Target, a VapC family toxin of a type II toxin-antitoxin system from an Ignavibacteria bacterium: MQNILLDTHALLWFDQEPERFSPRVKKALCRKSATIFVSPVSLYELQRKLEIGKLPQAARLLENIDRRMVDYDFRFLPITARHAIVAARLDWDHRDPFDRLLVAQATEENCTIVSADQRFSQAGIHVMW

Starting binder, a nanobody (VHH) of 121 residues: EVQLVESGGGTVQPGGSLRLSCEVSGTDIIILQAGWDRQAPGKQRELVATIMSNGSLEYADSVKGRFAISRDKDKNTVYLEMNNLKPEDTAVYYCDVIYIPKSRPPLRISWGQGTQVTVSS

Structure prediction before any mutation:
């Protein structure tokens, strides 16, 4: 079984523009053997961007997030105390706390991250796009 | 529900050609990509060719230059032209479609039943 963690933009693209994923990623996201996780960090980031007017298209996803998780067969990946500590300690030059938490969750929960951001691969985790 | 029916498989000699067809049935869907995978005896299924809704094509390195994928939107059919076939191309070929149902937003995949391609002297 493969564990996949969507980054913030990947979650939004799955909901709004799924054609943006590569063919291989689209197939991976449709596999019954995969477990697709979403971090609460991504919801915080989307909601914040919506509040400051940057991502109005996120409104529908956020308003219906629990239903969308069920419809997509996605699971929330809770943030633990260990994830927070690991994120702070990462030997990674990237300082964005949201991305560091995603990397910590992916590392500790053995997830591959779906992200277009190449910097995630520098953090020592598997990345696909 | 989306259903896929493959045809066009068979036995050919090395260097021969085959054309696989995959007829896609179903209503009220938006197709994002279609493709072919293959599985040889005792091996894992591998991606062979993909055509995306924007017309972009991707091929496995082992078939590049020999195989061509195409789609006829009017007939709702995906084709795989296989030329210069080699014994290592022997496999069951499966078509697949990734789509969005108009009534439901999540991505879905459907697979065909598979069609046998055998390349032997």
């Amino acid at each position: 079984m493969q564990n996949i963690l969507l980054d913030t933009h990947a979650l939004l693209w799955f909901d709004q523009e799924p054609e943006r994923f590569s063919p291989r990623v689209k197939k991976a996201l449709c596999r019954k053997s995969a477990t697709i996780f979403v971090s609460p960090v991504s919801l915080y980031e989307l909601q914040r961007k919506l509040e400051i007017g940057k991502l109005p298209q996120a409104a529908r996803l956020l308003e219906n997030i629990d239903r969308r998780m069920v419809d997509y067969d996605f699971r929330f990946l809770p943030i633990t105390a260990r994830h927070a500590i690991v994120a702070a300690r990462l030997d990674w030059d990237h300082r964005d706390p949201f991305d560091r938490l995603l990397v910590a969750q992916a590392t500790e929960e053995n997830c591959t991250i779906v992200s277009a951001d190449q910097r995630f691969s520098q953090a020592g985790i598997h990345v696909m796009w | 529900e989306v259903q896929l029916v493959e045809s066009g498989g068979g036995t050919v000699q090395p260097g021969g050609s085959l054309r696989l067809s995959c007829e896609v049935s179903g209503t009220d869907i938006i197709i994002l990509q279609a493709g072919w995978d293959r599985q040889a005896p005792g091996k894992q299924r591998e991606l062979v060719a993909t055509i995306m809704s924007n017309g972009s094509l991707e091929y496995a390195d082992s078939v590049k230059g020999r195989f061509a994928i195409s789609r006829d939107k009017d007939k709702n059919t995906v084709y795989l032209e296989m030329n210069n076939l080699k014994p290592e191309d022997t496999a069951v070929y499966y078509c697949d479609v990734i789509y969005i149902p108009k009534s439901r937003p999540p991505l879905r995949i459907s697979w065909g039943q598979g069609t046998q391609v055998t390349v032997s002297s």

The site is mostly helical. Its main stretch runs from F14 to C30 of the target and mixes nonpolar side chains with charged ones, including K26 and K27, while D71 and Y72 lie alongside. The binder meets it with all three complementarity-determining regions (CDRs) and part of its framework. Residues are numbered sequentially along each chain, not by an antibody scheme.

All structures and changes in binding described here are computational predictions, not measurements. Each round edits the best design so far, called the reference, and is judged against it.

## Round 1: R108F

R108, in the binder's CDR3, only grazes C30 of the target. R108F exchanges this flexible, charged side chain for an aromatic ring.

The edit is predicted to be deleterious, so the starting design remains the reference. F108 is just as marginal a partner for C30, and the contacts do not explain the loss. Possibly a large hydrophobic group is a liability where it finds so little to pack against.

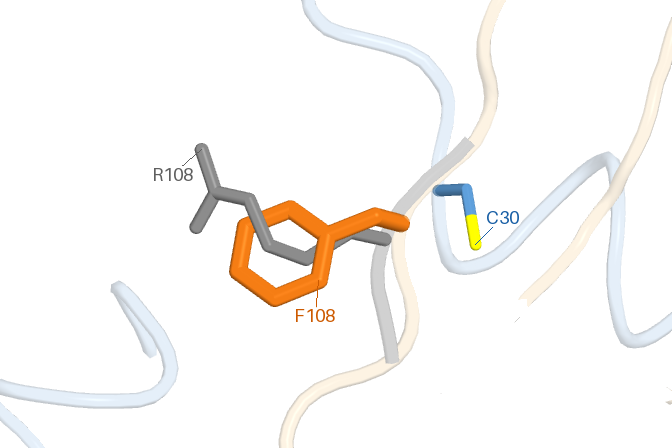
R108F beside target C30, with the old side chain in gray, the new one in orange and the target's residues in blue. Each close-up shows one of several predicted models, with close polar atoms joined by dashes; the description keeps to bonds found in a majority of the models.

## Round 2: T50V/E58L

The binder's T50 and E58, both in CDR2, rest against target P23. T50V/E58L makes both positions nonpolar.

The pair is predicted to be neutral and is not kept. V50 and L58 still contact P23, and the binder's framework residue L47 picks up target R24. Valine is nearly the same size and shape as threonine, which may help it fit, although the separate effects of the two edits are unknown.

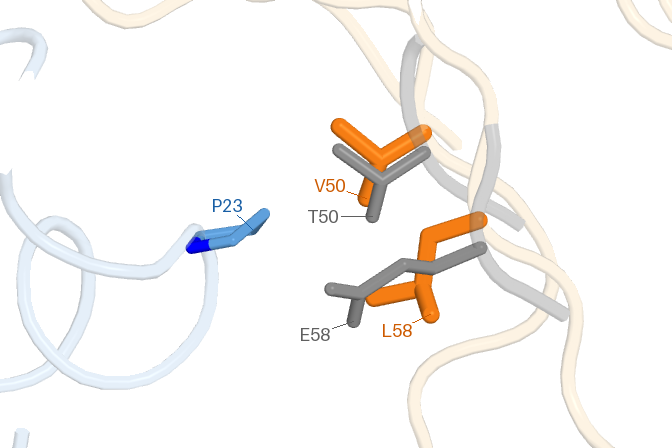
T50V/E58L with target P23.

## Round 3: I98V

I98, in CDR3, lies against the target's K26 and K27. I98V shortens it by one carbon and preserves its branching.

The variant is expected to be a stronger binder and becomes the reference. V98 keeps K26 but gives up K27, which now touches the binder's I109. Lysine has a hydrocarbon stem that can pack against nonpolar groups, and the smaller valine may let the neighboring side chains settle more comfortably around these stems.

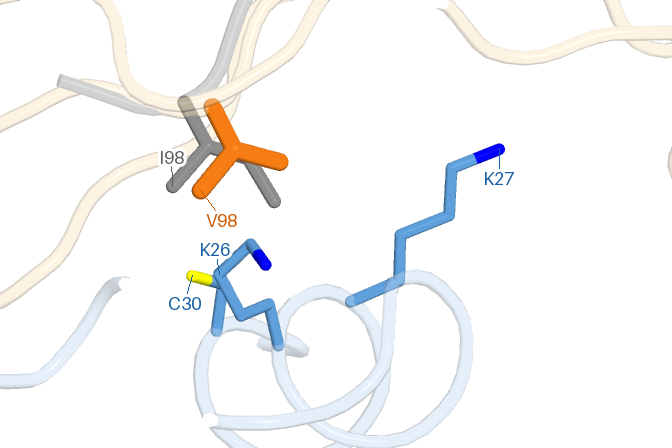
I98V with target K26, K27 and C30.

## Round 4: L107M

The binder's L107, also in CDR3, sits among target F14, P18, K26 and C30. L107M replaces it with a longer, unbranched side chain of similar volume.

This edit is predicted to be beneficial and joins I98V in the reference. M107 holds all of the leucine's contacts and also reaches target L29. Methionine's length and flexibility probably let it follow this largely nonpolar pocket more closely.

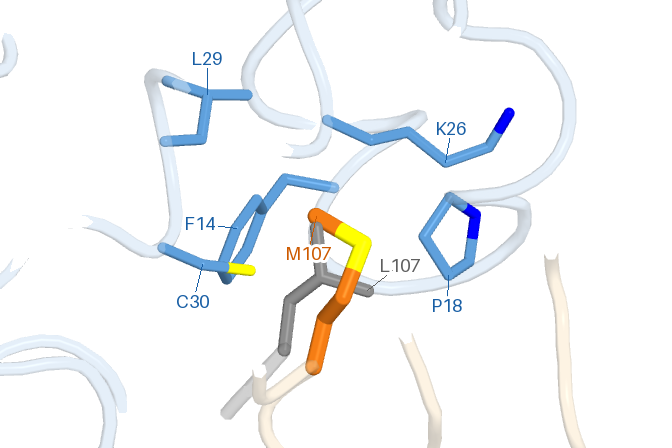
L107M among target F14, P18, K26, L29 and C30.

## Round 5: R104P/P106T

In the reference, CDR3 residue R104 forms a salt bridge with target D71, and P106 contacts target F14 and Y72. R104P/P106T removes the charge and, in effect, moves a proline two places along the loop.

The double variant is expected to be a stronger binder, and both edits are carried forward. P104 packs against D71, T106 retains Y72 but not F14, and the binder's M107 gains target F21. Because proline restricts the backbone, moving it may give the loop a shape that seats M107 better. Neither edit can be credited alone, but the salt bridge appears dispensable in this context.

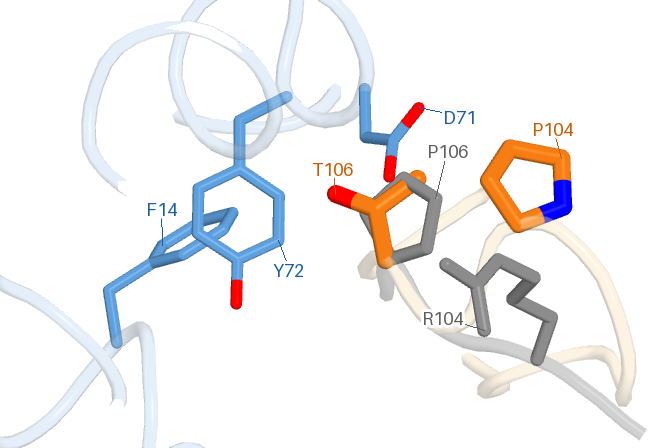
R104P/P106T with target F14, D71 and Y72.

## Round 6: T106L

The newly introduced T106 touches target Y72. T106L puts a larger, fully nonpolar side chain in its place.

The prediction is that this edit is deleterious, and T106 stays. L106 contacts both D71 and Y72, and the binder's D96 gains packing with target K27. However, the binder's P104 loses D71 and its M107 loses F21. The extra bulk seems to displace the loop, so that new contacts come at the expense of existing ones.

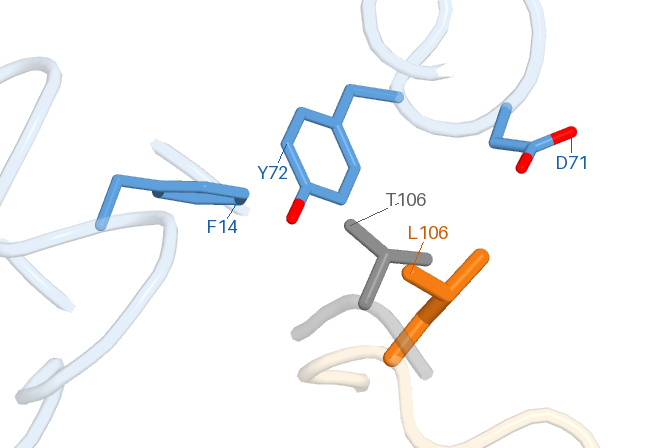
T106L with target F14, D71 and Y72.

## Round 7: S53N

S53, in CDR2, makes only glancing contact with target E19. S53N substitutes a somewhat larger polar residue.

The edit is predicted to be neutral and is not adopted. N53 has no consistent partner on the target, which suggests that the serine's brush with E19 contributes little.

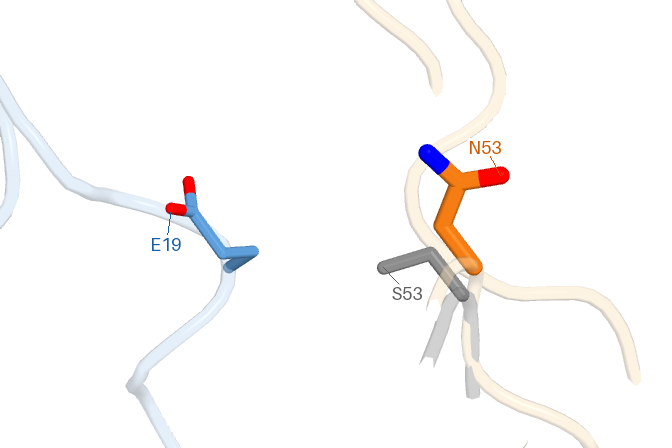
S53N near target E19.

## Round 8: N54D

The next CDR2 residue, N54, has no lasting contact with the target. N54D adds a negative charge with almost no change in shape.

Binding is expected to be about the same, and the reference is unchanged. D54 also stays clear of the target, so its charge is probably too far from any partner to matter.

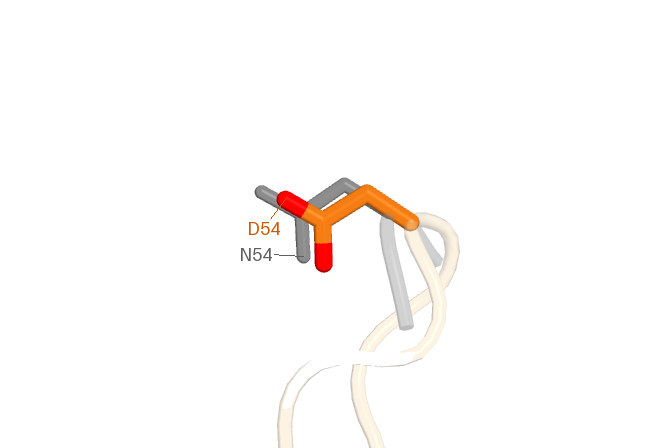
N54D, with no target residue close enough to be drawn.

## Round 9: L32R/E58P

The binder's L32, in CDR1, packs against target P18 and K26, while its E58 lies against target P23. L32R/E58P introduces a positive charge at the first position and a proline at the second.

The combination is predicted to be strongly deleterious and is discarded. The binder can no longer be placed on the target with confidence, so no new contacts can be described. Arginine might be repelled by K26, and proline might distort the backbone next to the P23 contact. Either edit, or both, could be responsible.

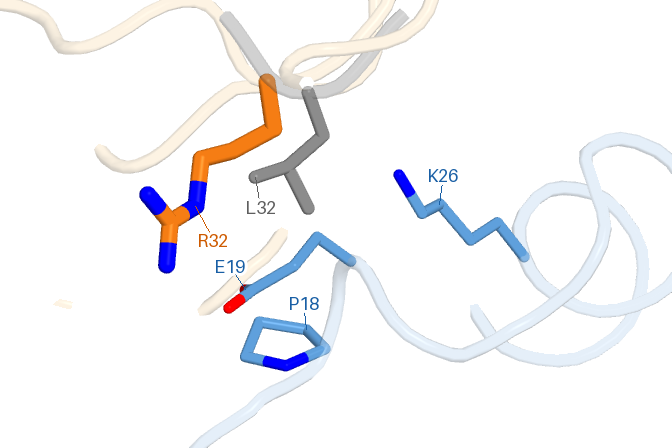
L32R with target P18, E19 and K26.

## Round 10: T50M/T106M

The binder's T50 contacts target P23, and its T106 contacts target Y72. T50M/T106M lengthens both side chains.

This variant is expected to be a much weaker binder, so both threonines remain. M50 reaches K27 as well as P23, and M106 reaches D71 as well as Y72. As in round 6, the binder's P104 parts from D71 and its M107 from F21. That repetition suggests a longer residue at 106 disturbs the loop, but the loss cannot be divided between the two edits.

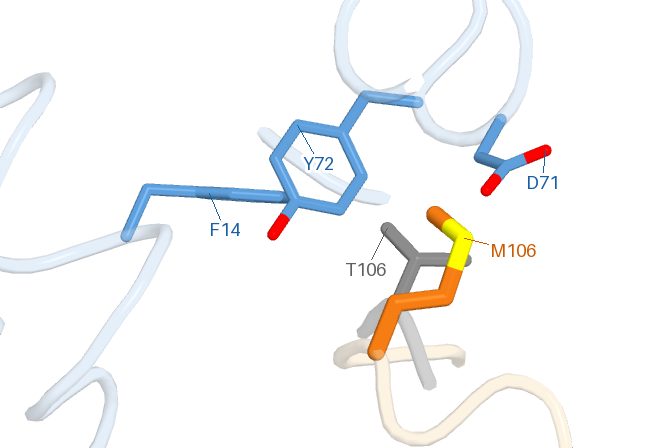
T106M with target F14, D71 and Y72.

## Round 11: D96G/T106R

D96, at the base of CDR3, forms a salt bridge with target K27, and T106 rests on target Y72. D96G/T106R removes the acidic side chain and puts a long basic one at 106.

Together the edits are predicted to be deleterious, and neither is kept. R106 hydrogen-bonds to the backbone of target D71 and packs against Y72 and D73. The binder's L32 also gains E19, and its P105 gains D71. On the other side, G96 has no steady contact, M107 loses F21 and L29, and I109 loses K27. The missing salt bridge and a shifted CDR3 are both plausible causes.

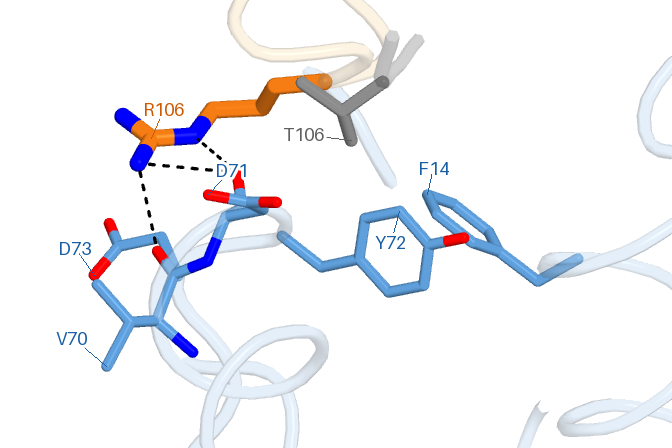
T106R with target F14, V70, D71, Y72 and D73.

## Round 12: T50L

T50 of the binder lies against target P23. T50L enlarges it, this time with no accompanying edit.

The result is expected to be a much weaker binder and is set aside. L50 still touches P23, but the binder's E58 no longer does. Valine is tolerated here in round 2, whereas methionine belongs to the large predicted loss in round 10. The likely problem is therefore size more than hydrophobicity, with a longer side chain crowding P23.

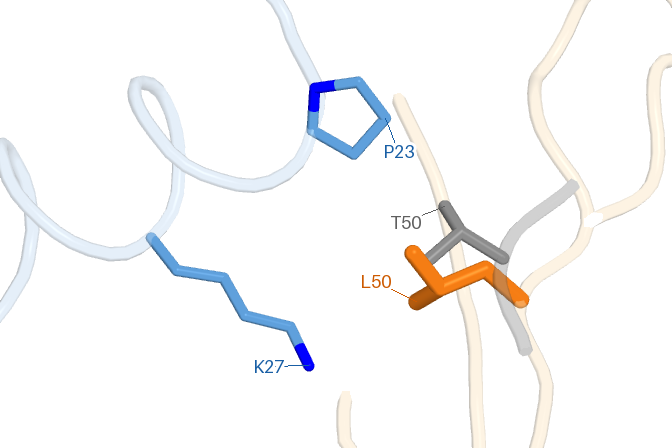
T50L with target P23 and K27.

## Round 13: L32F

The binder's L32 contacts target P18 and K26. L32F keeps the position nonpolar but gives it a broad, rigid ring.

The edit is predicted to be strongly deleterious, and leucine is retained. F32 preserves both contacts and adds target E19, while the binder's M107 loses F21. Since positions 32 and 107 both pack on P18 and K26, the ring may crowd their shared surface. A limit on size would also fit round 9, although arginine is not tested alone there.

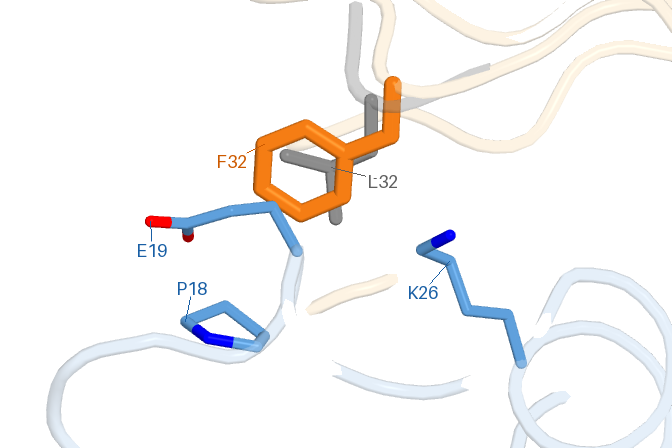
L32F with target P18, E19 and K26.

## Round 14: R108E

R108 of the binder still sits at the edge of the interface, just brushing target C30. R108E reverses its charge.

The reversal is predicted to be neutral, and the reference keeps arginine. E108 has the same faint contact with C30, and the binder's M107 loses target L29 at no apparent cost. Taken with round 1, this suggests that the position accepts either charge more readily than an aromatic ring.

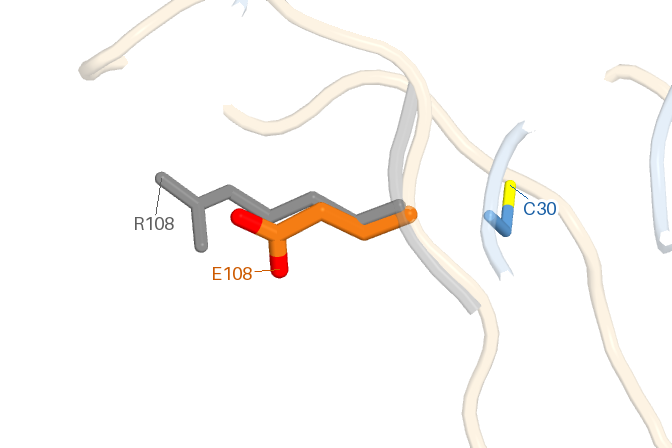
R108E beside target C30.

## Round 15: M52E

M52, in CDR2, packs against target P23. M52E substitutes an acidic side chain of similar length.

The edit is predicted to be neutral and is not carried forward. E52 keeps P23 and forms a salt bridge with target K26, while the binder's M107 loses F21. The new ion pair may only repay the cost of taking a charge out of water and of the lost packing. The result also shows that losing F21 cannot by itself account for the large predicted losses in earlier rounds.

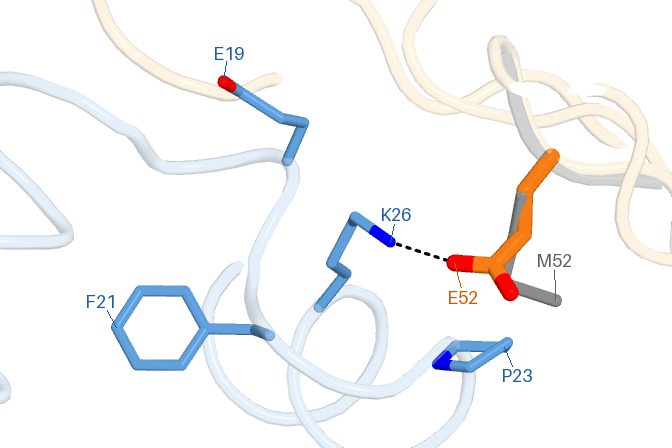
M52E with target E19, F21, P23 and K26.

## The final design and its interface

The best design overall is the reference from round 5, carrying I98V/R104P/P106T/L107M: EVQLVESGGGTVQPGGSLRLSCEVSGTDIIILQAGWDRQAPGKQRELVATIMSNGSLEYADSVKGRFAISRDKDKNTVYLEMNNLKPEDTAVYYCDVVYIPKSPPTMRISWGQGTQVTVSS

All of its edits lie in CDR3. It is expected to be a much stronger binder than the starting design, and its interface is modelled with confidence.

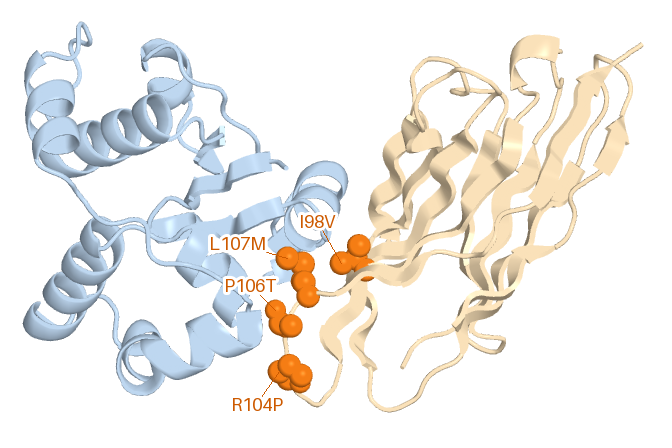
The whole final complex, with the target in pale blue, the binder in pale orange and the side chains that differ from the start as orange spheres.

The predictions favor a flexible, nonpolar side chain at binder position 107, where methionine reaches into the pocket of target F14, P18, F21, K26, L29 and C30. Around it they favor modest aliphatic residues: L32 against P18 and K26, and V98 against K26, with I109 resting on K27 and C30. P104 and T106, as a pair, suit the target's D71 and Y72. Target P23 is met by the binder's M52, E58 and a residue at 50 that is best kept as small as threonine or valine.

The polar contacts persist from the starting design. The binder's Q33 hydrogen-bonds to K26 and the backbone of P23, and its D37 and D96 form salt bridges with K27. These are sensible to preserve, though none is tested in isolation. The polar edits tried at binder positions 52, 53, 54 and 108 bring no predicted gain.

Above all, the predictions disfavor added bulk at binder positions 32, 50 and 106. They also disfavor phenylalanine at 108 and the L32R/E58P combination. On this target, a longer side chain that touches more residues is often predicted to bind less well than a compact one that leaves its neighbors in place.